The target was an AAA-ATPase-like domain-containing protein from Clostridium.

Target sequence: MKVYGNIQPLIELVGTILGDLSNRDLIKMDEKNIKMILLTLLGVDSTYFIKSEDDNNKGYVDIMIKRKIQFKDITKFQWIIELKYIKESDKNTLEKVKEEGLKQLKGYAESKMVKEELGTDNLKKALVIVVGKKDIYTVEL

Starting binder: SEEEEEEEELERKFEEASEKFKKFGLKLRRPLVDDDPEDLAKVLKVLIKMDDEKIEELKDAWREMFEEN

The two are predicted to dock like this:
């Protein structure tokens, strides 16, 4: 059976790293640090561009993974990834955060910027929600 | 200076982690954000100490994102 691109295993490993650090009170568990760890681990080979949101008009996708044009024949999936973090004490907001995150992700996927940068060819769209120190939910569009 | 020493130590840790992951065919990305360098250093310390089996799991996890299985 074919399985199309799946981000869950990588995000679970990121969660393990951050959870270990947070359990030792060495680092705060938050969206910023999850993103930092994920971006560090996404330093794959030279066939992709990895872009993070980093301008003043933020509120758009956190991570964009774009195929390089000269390697289109050997690269398969491109990604837009939205990250959310929920403290354990706010676990009951999960469905609301999920609804808001999917709305944001859908809007970004349909935006002119994403269409011009990535087109629609093999574009994976994922919302990743981390709750507390160990619960991870991935929702694809 | 203290700033220079911190920067040198962070770079050394990144190089050490990168060399370890390179043995598995993985290339780490240095974050470009103005995050607290102490937090990155702590993450790198964990990556340096990661056992070989866990790095192989990371390699498999990366393939899950980008390849059809």
């Amino acid at each position: 059976m074919k399985v199309y691109g799946n981000i869950q295993p990588l995000i679970e490993l990121v969660g393990t790293i951050l959870g270990d650090l947070s359990n030792r009170d060495l680092i705060k568990m938050d969206e910023k640090n999850i993103k930092m760890i994920l971006l560090t681990l996404l330093g794959v080979d030279s066939t992709y561009f990895i872009k993070s949101e980093d301008d003043n008009n933020k509120g758009y996708v956190d991570i964009m993974i774009k195929r390089k044009i000269q390697f289109k024949d050997i690269t398969k999936f491109q990604w837009i990834i939205e990250l959310k973090y929920i403290k354990e004490s706010d676990k009951n907001t999960l469905e609301k955060v999920k609804e808001e995150g999917l709305k944001q992700l859908k809007g970004y996927a349909e935006s002119k910027m994403v269409k011009e940068e990535l087109g629609t060819d093999n574009l994976k769209k994922a919302l990743v929600i981390v709750v507390g120190k160990k619960d991870i939910y991935t929702v694809e569009l | 200076s203290e700033e220079e020493e911190e920067e040198e130590e962070l770079e050394r840790k990144f190089e050490e982690a990168s060399e370890k992951f390179k043995k598995f065919g993985l290339k780490l990305r240095r974050p470009l954000v103005d995050d607290d360098p102490e937090d990155l250093a702590k993450v790198l310390k964990v990556l340096i100490k990661m056992d070989d089996e866990k790095i192989e799991e990371l390699k498999d996890a990366w393939r899950e994102m980008f390849e059809e299985n």

All structures and changes in binding described here were computed, and none was checked by experiment.

## Mutant 1: p.Leu28Lys

The binder substitution p.Leu28Lys was predicted to impair binding relative to the starting design. This loop leucine had only grazed target Thr40, Leu41 and Gly43, and lysine found no lasting partner. Placing an unpaired charge beside a largely nonpolar patch may have been the cost.

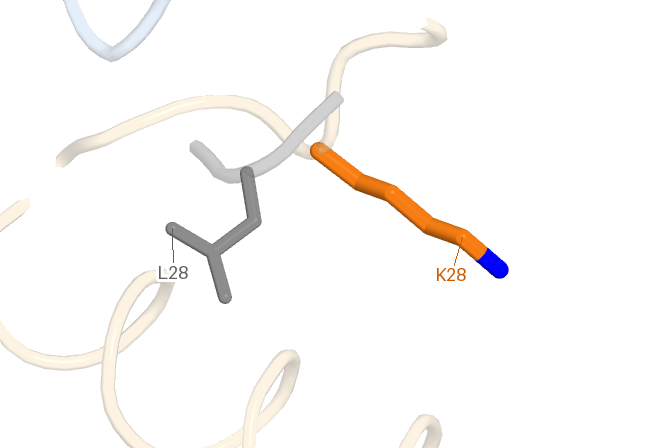
Close-up of p.Leu28Lys with the old binder laid onto the new pose, the old side chain gray and the new one orange; target residues, blue in other close-ups, were too distant to draw. Here and below, any dashes link polar atoms that lie close in one sampled model; the text counts only contacts that most of the models share.

## Mutant 2: p.Arg29Gln

With p.Arg29Gln, the design was expected to be a stronger binder, and it became the best design so far. In the binder's loop, arginine had rested against target Ile50 and shared a backbone hydrogen bond with Thr40. Glutamine made its backbone bond with target Gly43 instead, lay against Gly43, Asp45 and Ser46, and hydrogen-bonded to the backbones of Asp45 and Tyr48. A shorter, neutral amide probably suited this stretch of accessible backbone.

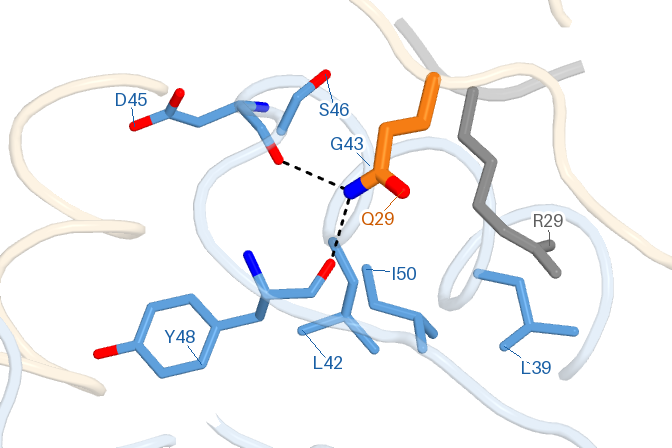
The p.Arg29Gln site, with target residues including Gly43, Asp45, Ser46, Tyr48 and Ile50.

## Mutant 3: p.Val33Ile

Adding p.Val33Ile to the Gln29 design left predicted binding about the same, so it was not kept. The loop valine had touched target Leu39, and the larger isoleucine also reached Met36. Binder Gln29 meanwhile stopped packing against target Asp45, which may have offset the gain.

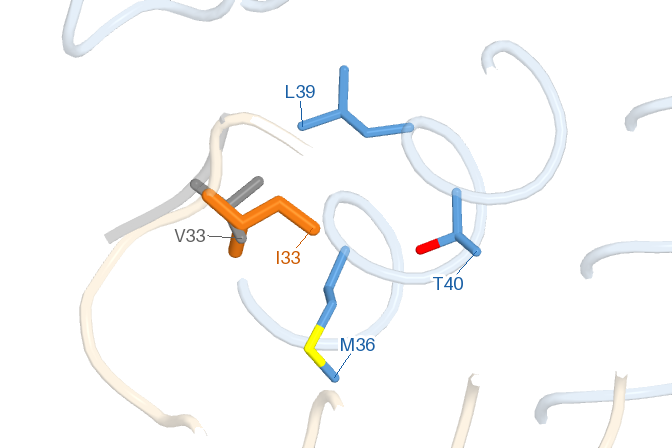
The p.Val33Ile site beside target Met36, Leu39 and Thr40.

## Mutant 4: p.Met50Phe

The substitution p.Met50Phe was predicted to improve binding and was carried forward with Gln29. From the loop between binder helices 2 and 3, methionine had only brushed target Ile17, whereas phenylalanine nestled against Leu13, Ile17 and Leu41. The broad, rigid ring likely filled this hydrophobic surface more fully. Elsewhere, binder Asp39 gained a salt bridge to target Lys32 and a hydrogen bond to Asn33, while binder Lys27 let go of target Ser46.

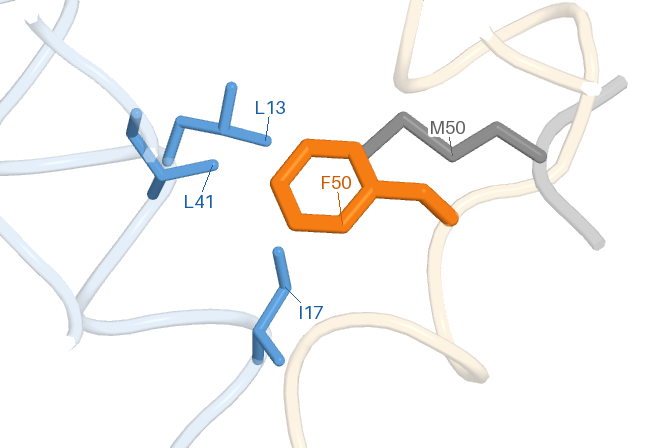
The p.Met50Phe site among target Leu13, Ile17 and Leu41.

## Mutant 5: p.Leu26Met

The p.Leu26Met mutant was expected to be a weaker binder than the best design so far. Either residue at this loop position contacted target Val44, so the local contacts explained little. Further away, binder Gln29 gained contacts, but binder Asp39 and Lys42 lost polar bonds to the target, which may have mattered more.

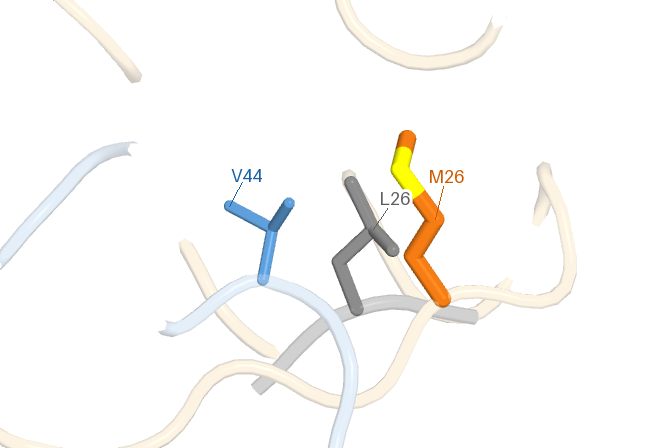
The p.Leu26Met site next to target Val44.

## Mutant 6: p.Asp39Asn

In helix 2, p.Asp39Asn was predicted to impair binding. Asparagine kept the hydrogen bond to target Asn33 and added packing against Ile27 and Met36, but it could not replace aspartate's salt bridge to target Lys32. The negative charge therefore seemed useful, although binder Lys42 also lost its hold on target Lys28 and Met29.

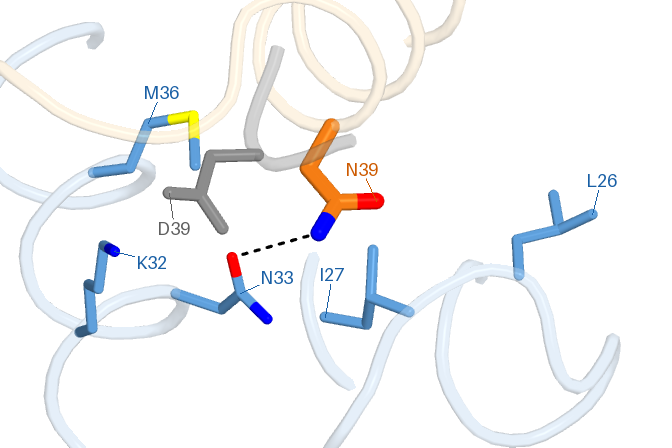
The p.Asp39Asn site with target Leu26, Ile27, Lys32, Asn33 and Met36.

## Mutant 7: p.Lys27Met

Predicted binding was essentially unchanged by p.Lys27Met, and lysine stayed. Both residues joined the binder's loop to target Val44 through a hydrogen bond between backbones, which needs no particular side chain.

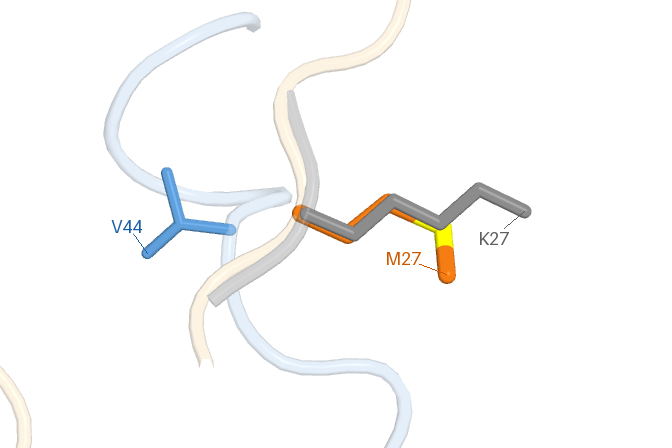
The p.Lys27Met site beside target Val44.

## Mutant 8: p.Met65Tyr

A weaker binder was expected from p.Met65Tyr, in helix 3. Methionine had fitted against target Ile7, Leu42 and Trp79, with its backbone hydrogen-bonded to Asn6 and Trp79. Tyrosine lay along target Gly5, Asn6 and Ile7 without those bonds, and binder Glu64 and Phe66 lost backbone bonds too. Its stiff, hydroxyl-bearing ring probably could not occupy the space that flexible methionine had filled.

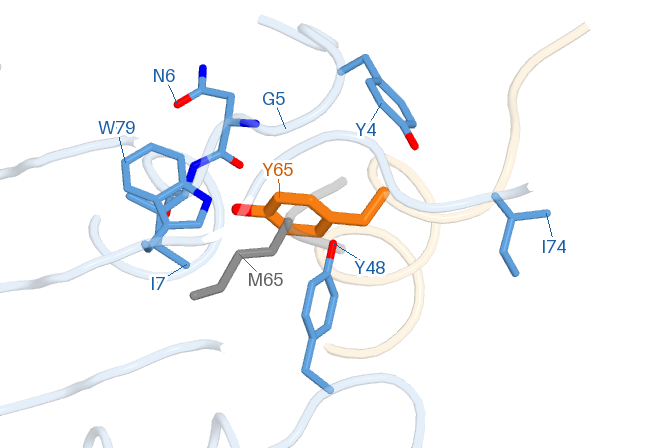
The p.Met65Tyr site, with the old binder laid onto the new pose and target residues including Gly5, Asn6, Ile7 and Trp79.

## Mutant 9: p.Phe66Lys

The neighboring substitution p.Phe66Lys made little difference to predicted binding and was not adopted. Phenylalanine had packed against target Tyr48, Ile65 and Trp79. Lysine kept the contact with target Tyr48 and the backbone bond to Lys76, touched Thr75 and formed a salt bridge with Asp45. The new charge pair may have compensated for the lost hydrophobic packing.

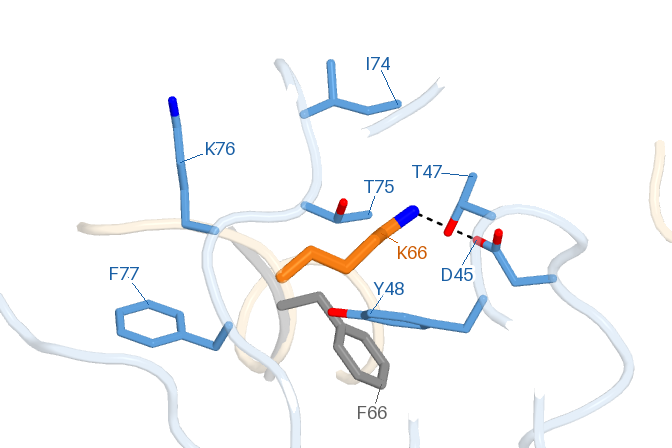
The p.Phe66Lys site, with target residues including Asp45, Tyr48, Thr75 and Lys76.

## Mutant 10: p.Glu68Ala

In the binder's tail, p.Glu68Ala was predicted to leave binding much as it was, and glutamate was retained. Alanine still touched target Lys76, suggesting that the acidic group contributed little in this design.

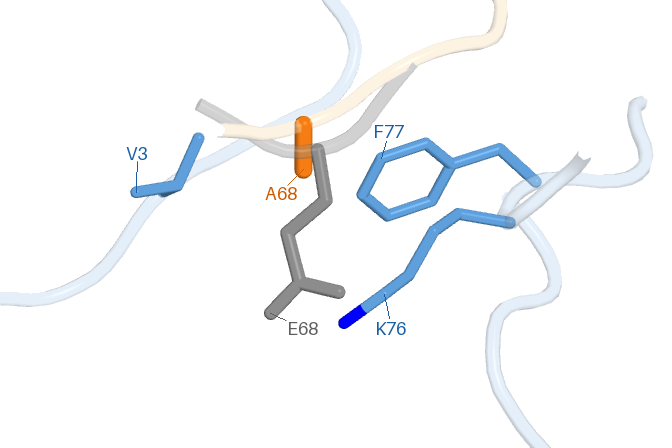
The p.Glu68Ala site with target Val3, Lys76 and Phe77.

## Mutant 11: p.Met65Asn

The substitution p.Met65Asn was predicted to impair binding. Where methionine had engaged target Ile7, Leu42 and Trp79, the short, polar asparagine made no persistent contact, and binder Glu64 again came away from target Asn6 and Pro9. Together with the tyrosine mutant, this suggested that the site needed a side chain that was both nonpolar and flexible.

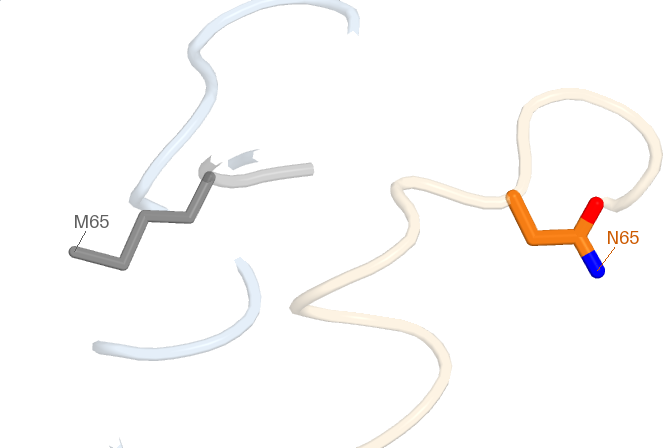
The p.Met65Asn site, with the old binder laid onto the new pose and no target residue near enough to draw.

## Mutant 12: p.Lys27Ile

The p.Lys27Ile mutant was expected to bind about as well as the best design so far and did not replace it. The backbone bond to target Val44 survived a branched side chain, again implying that this position worked through its main chain.

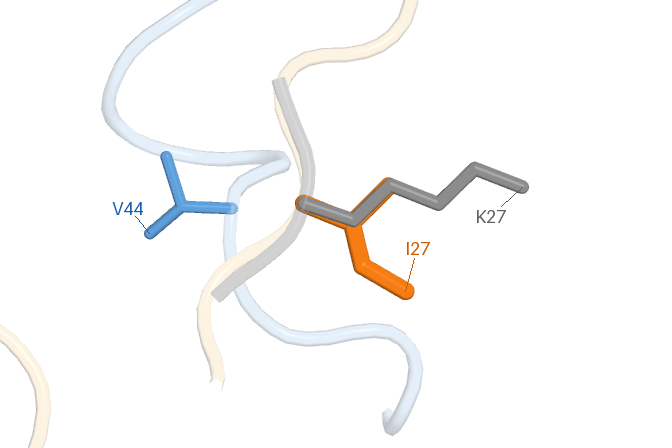
The p.Lys27Ile site beside target Val44.

## Mutant 13: p.Phe21Leu

No appreciable change in binding was predicted for p.Phe21Leu in helix 1, so phenylalanine stayed. Leucine preserved the contact with target Val44. Binder residues 27 to 29 gained contacts while binder Asp39 and Lys42 lost polar bonds, possibly an even trade.

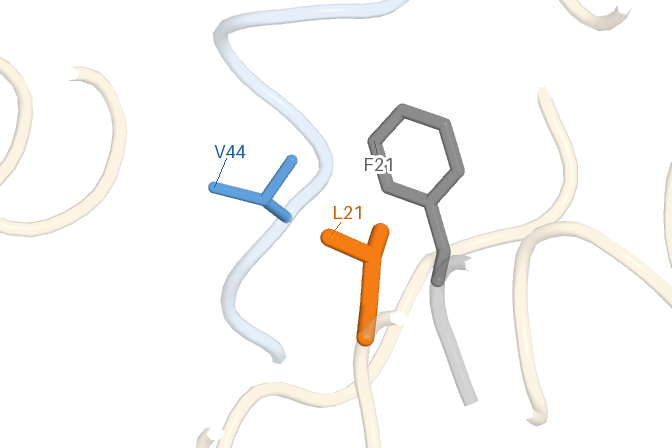
The p.Phe21Leu site next to target Val44.

## Mutant 14: p.Val33Ile

Tried again with Phe50 now in the binder, p.Val33Ile was predicted to improve binding and joined the best design so far. Valine had packed against target Met36, yet isoleucine only skimmed Met36 and Thr40, so its own contacts did not explain the gain. Binder Asp34 newly touched target Met36, and binder Gln29 hydrogen-bonded to the backbone of target Gly43. Isoleucine may have reseated the loop in a way that helped only with Phe50 present.

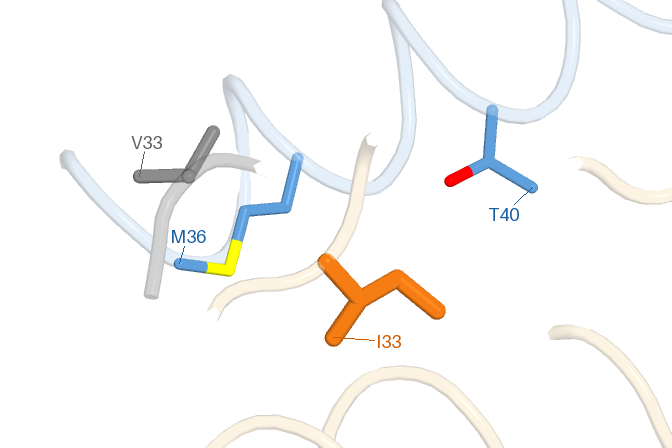
The p.Val33Ile site with target Met36 and Thr40, the old binder laid onto the new pose.

## Mutant 15: p.Leu28Lys

Tried again on the updated design, p.Leu28Lys was expected to give a far weaker binder. Leucine had made only glancing contact with target Thr40 and Val44, but the lysine mutant could not be placed reliably on the target. With lysine unfavorable in both backgrounds, the leucine may have helped shape the binder's loop, though the contacts could not establish this.

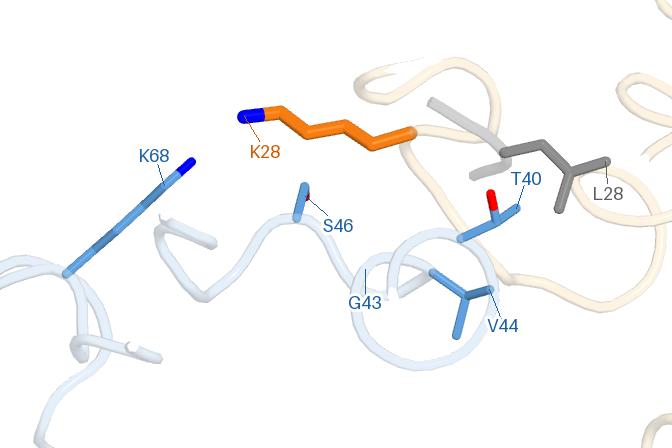
The p.Leu28Lys mutant laid onto the earlier design's pose, with target Thr40, Gly43, Val44, Ser46 and Lys68.

## Mutant 16: p.Leu40Tyr

In helix 2, p.Leu40Tyr was predicted to impair binding. Leucine had had no stable partner on the target, whereas tyrosine reached Met36. However, binder Asp34 lost its contact with that methionine, and binder Asp34 and Asp39 both lost their salt bridges to target Lys32. The bulky ring probably disturbed interactions worth more than the packing it added.

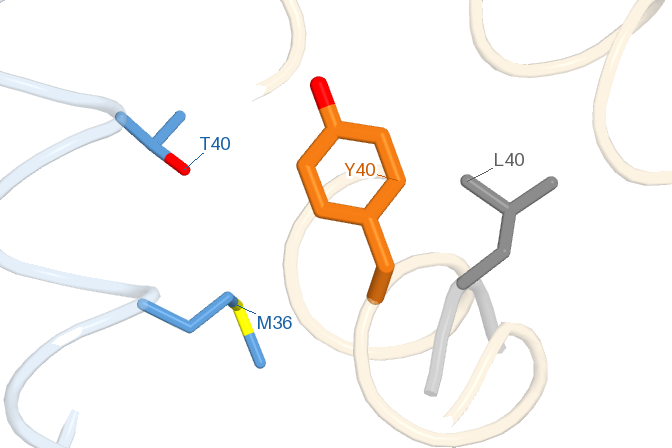
The p.Leu40Tyr site with target Met36 and Thr40.

## The best design and what the target favored

The best design overall carried p.Arg29Gln/p.Val33Ile/p.Met50Phe. It was expected to be a far stronger binder than the starting design, and its interface was modelled with confidence.

Final binder: SEEEEEEEELERKFEEASEKFKKFGLKLQRPLIDDDPEDLAKVLKVLIKFDDEKIEELKDAWREMFEEN

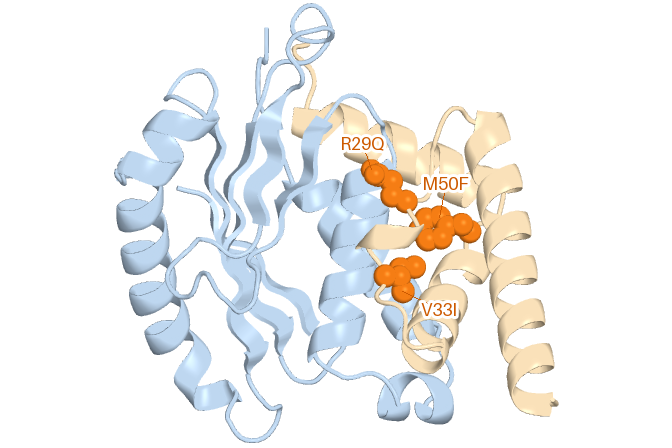
The whole final complex, with the target pale blue, the binder pale orange and side chains differing from the start as orange spheres.

The predictions favored hydrophobic coverage of the target's helices. Binder Phe50 supplied an aromatic ring against target Leu13, Ile17 and Leu41, supported by binder Val43, Val46 and Leu58, which were never varied. At binder position 65, flexible, nonpolar methionine suited target Ile7, Leu42 and Trp79.

Around this core, the predictions favored glutamine at binder position 29 for the target backbone near Gly43, a negative charge at binder position 39 facing target Lys32, and isoleucine at binder position 33 once Phe50 was present. Binder positions 21, 27, 66 and 68 tolerated the substitutions tried. The binder changes predicted to be worth avoiding were methionine at 26, lysine at 28, neutral asparagine at 39, bulky tyrosine at 40, and either tyrosine or asparagine at 65.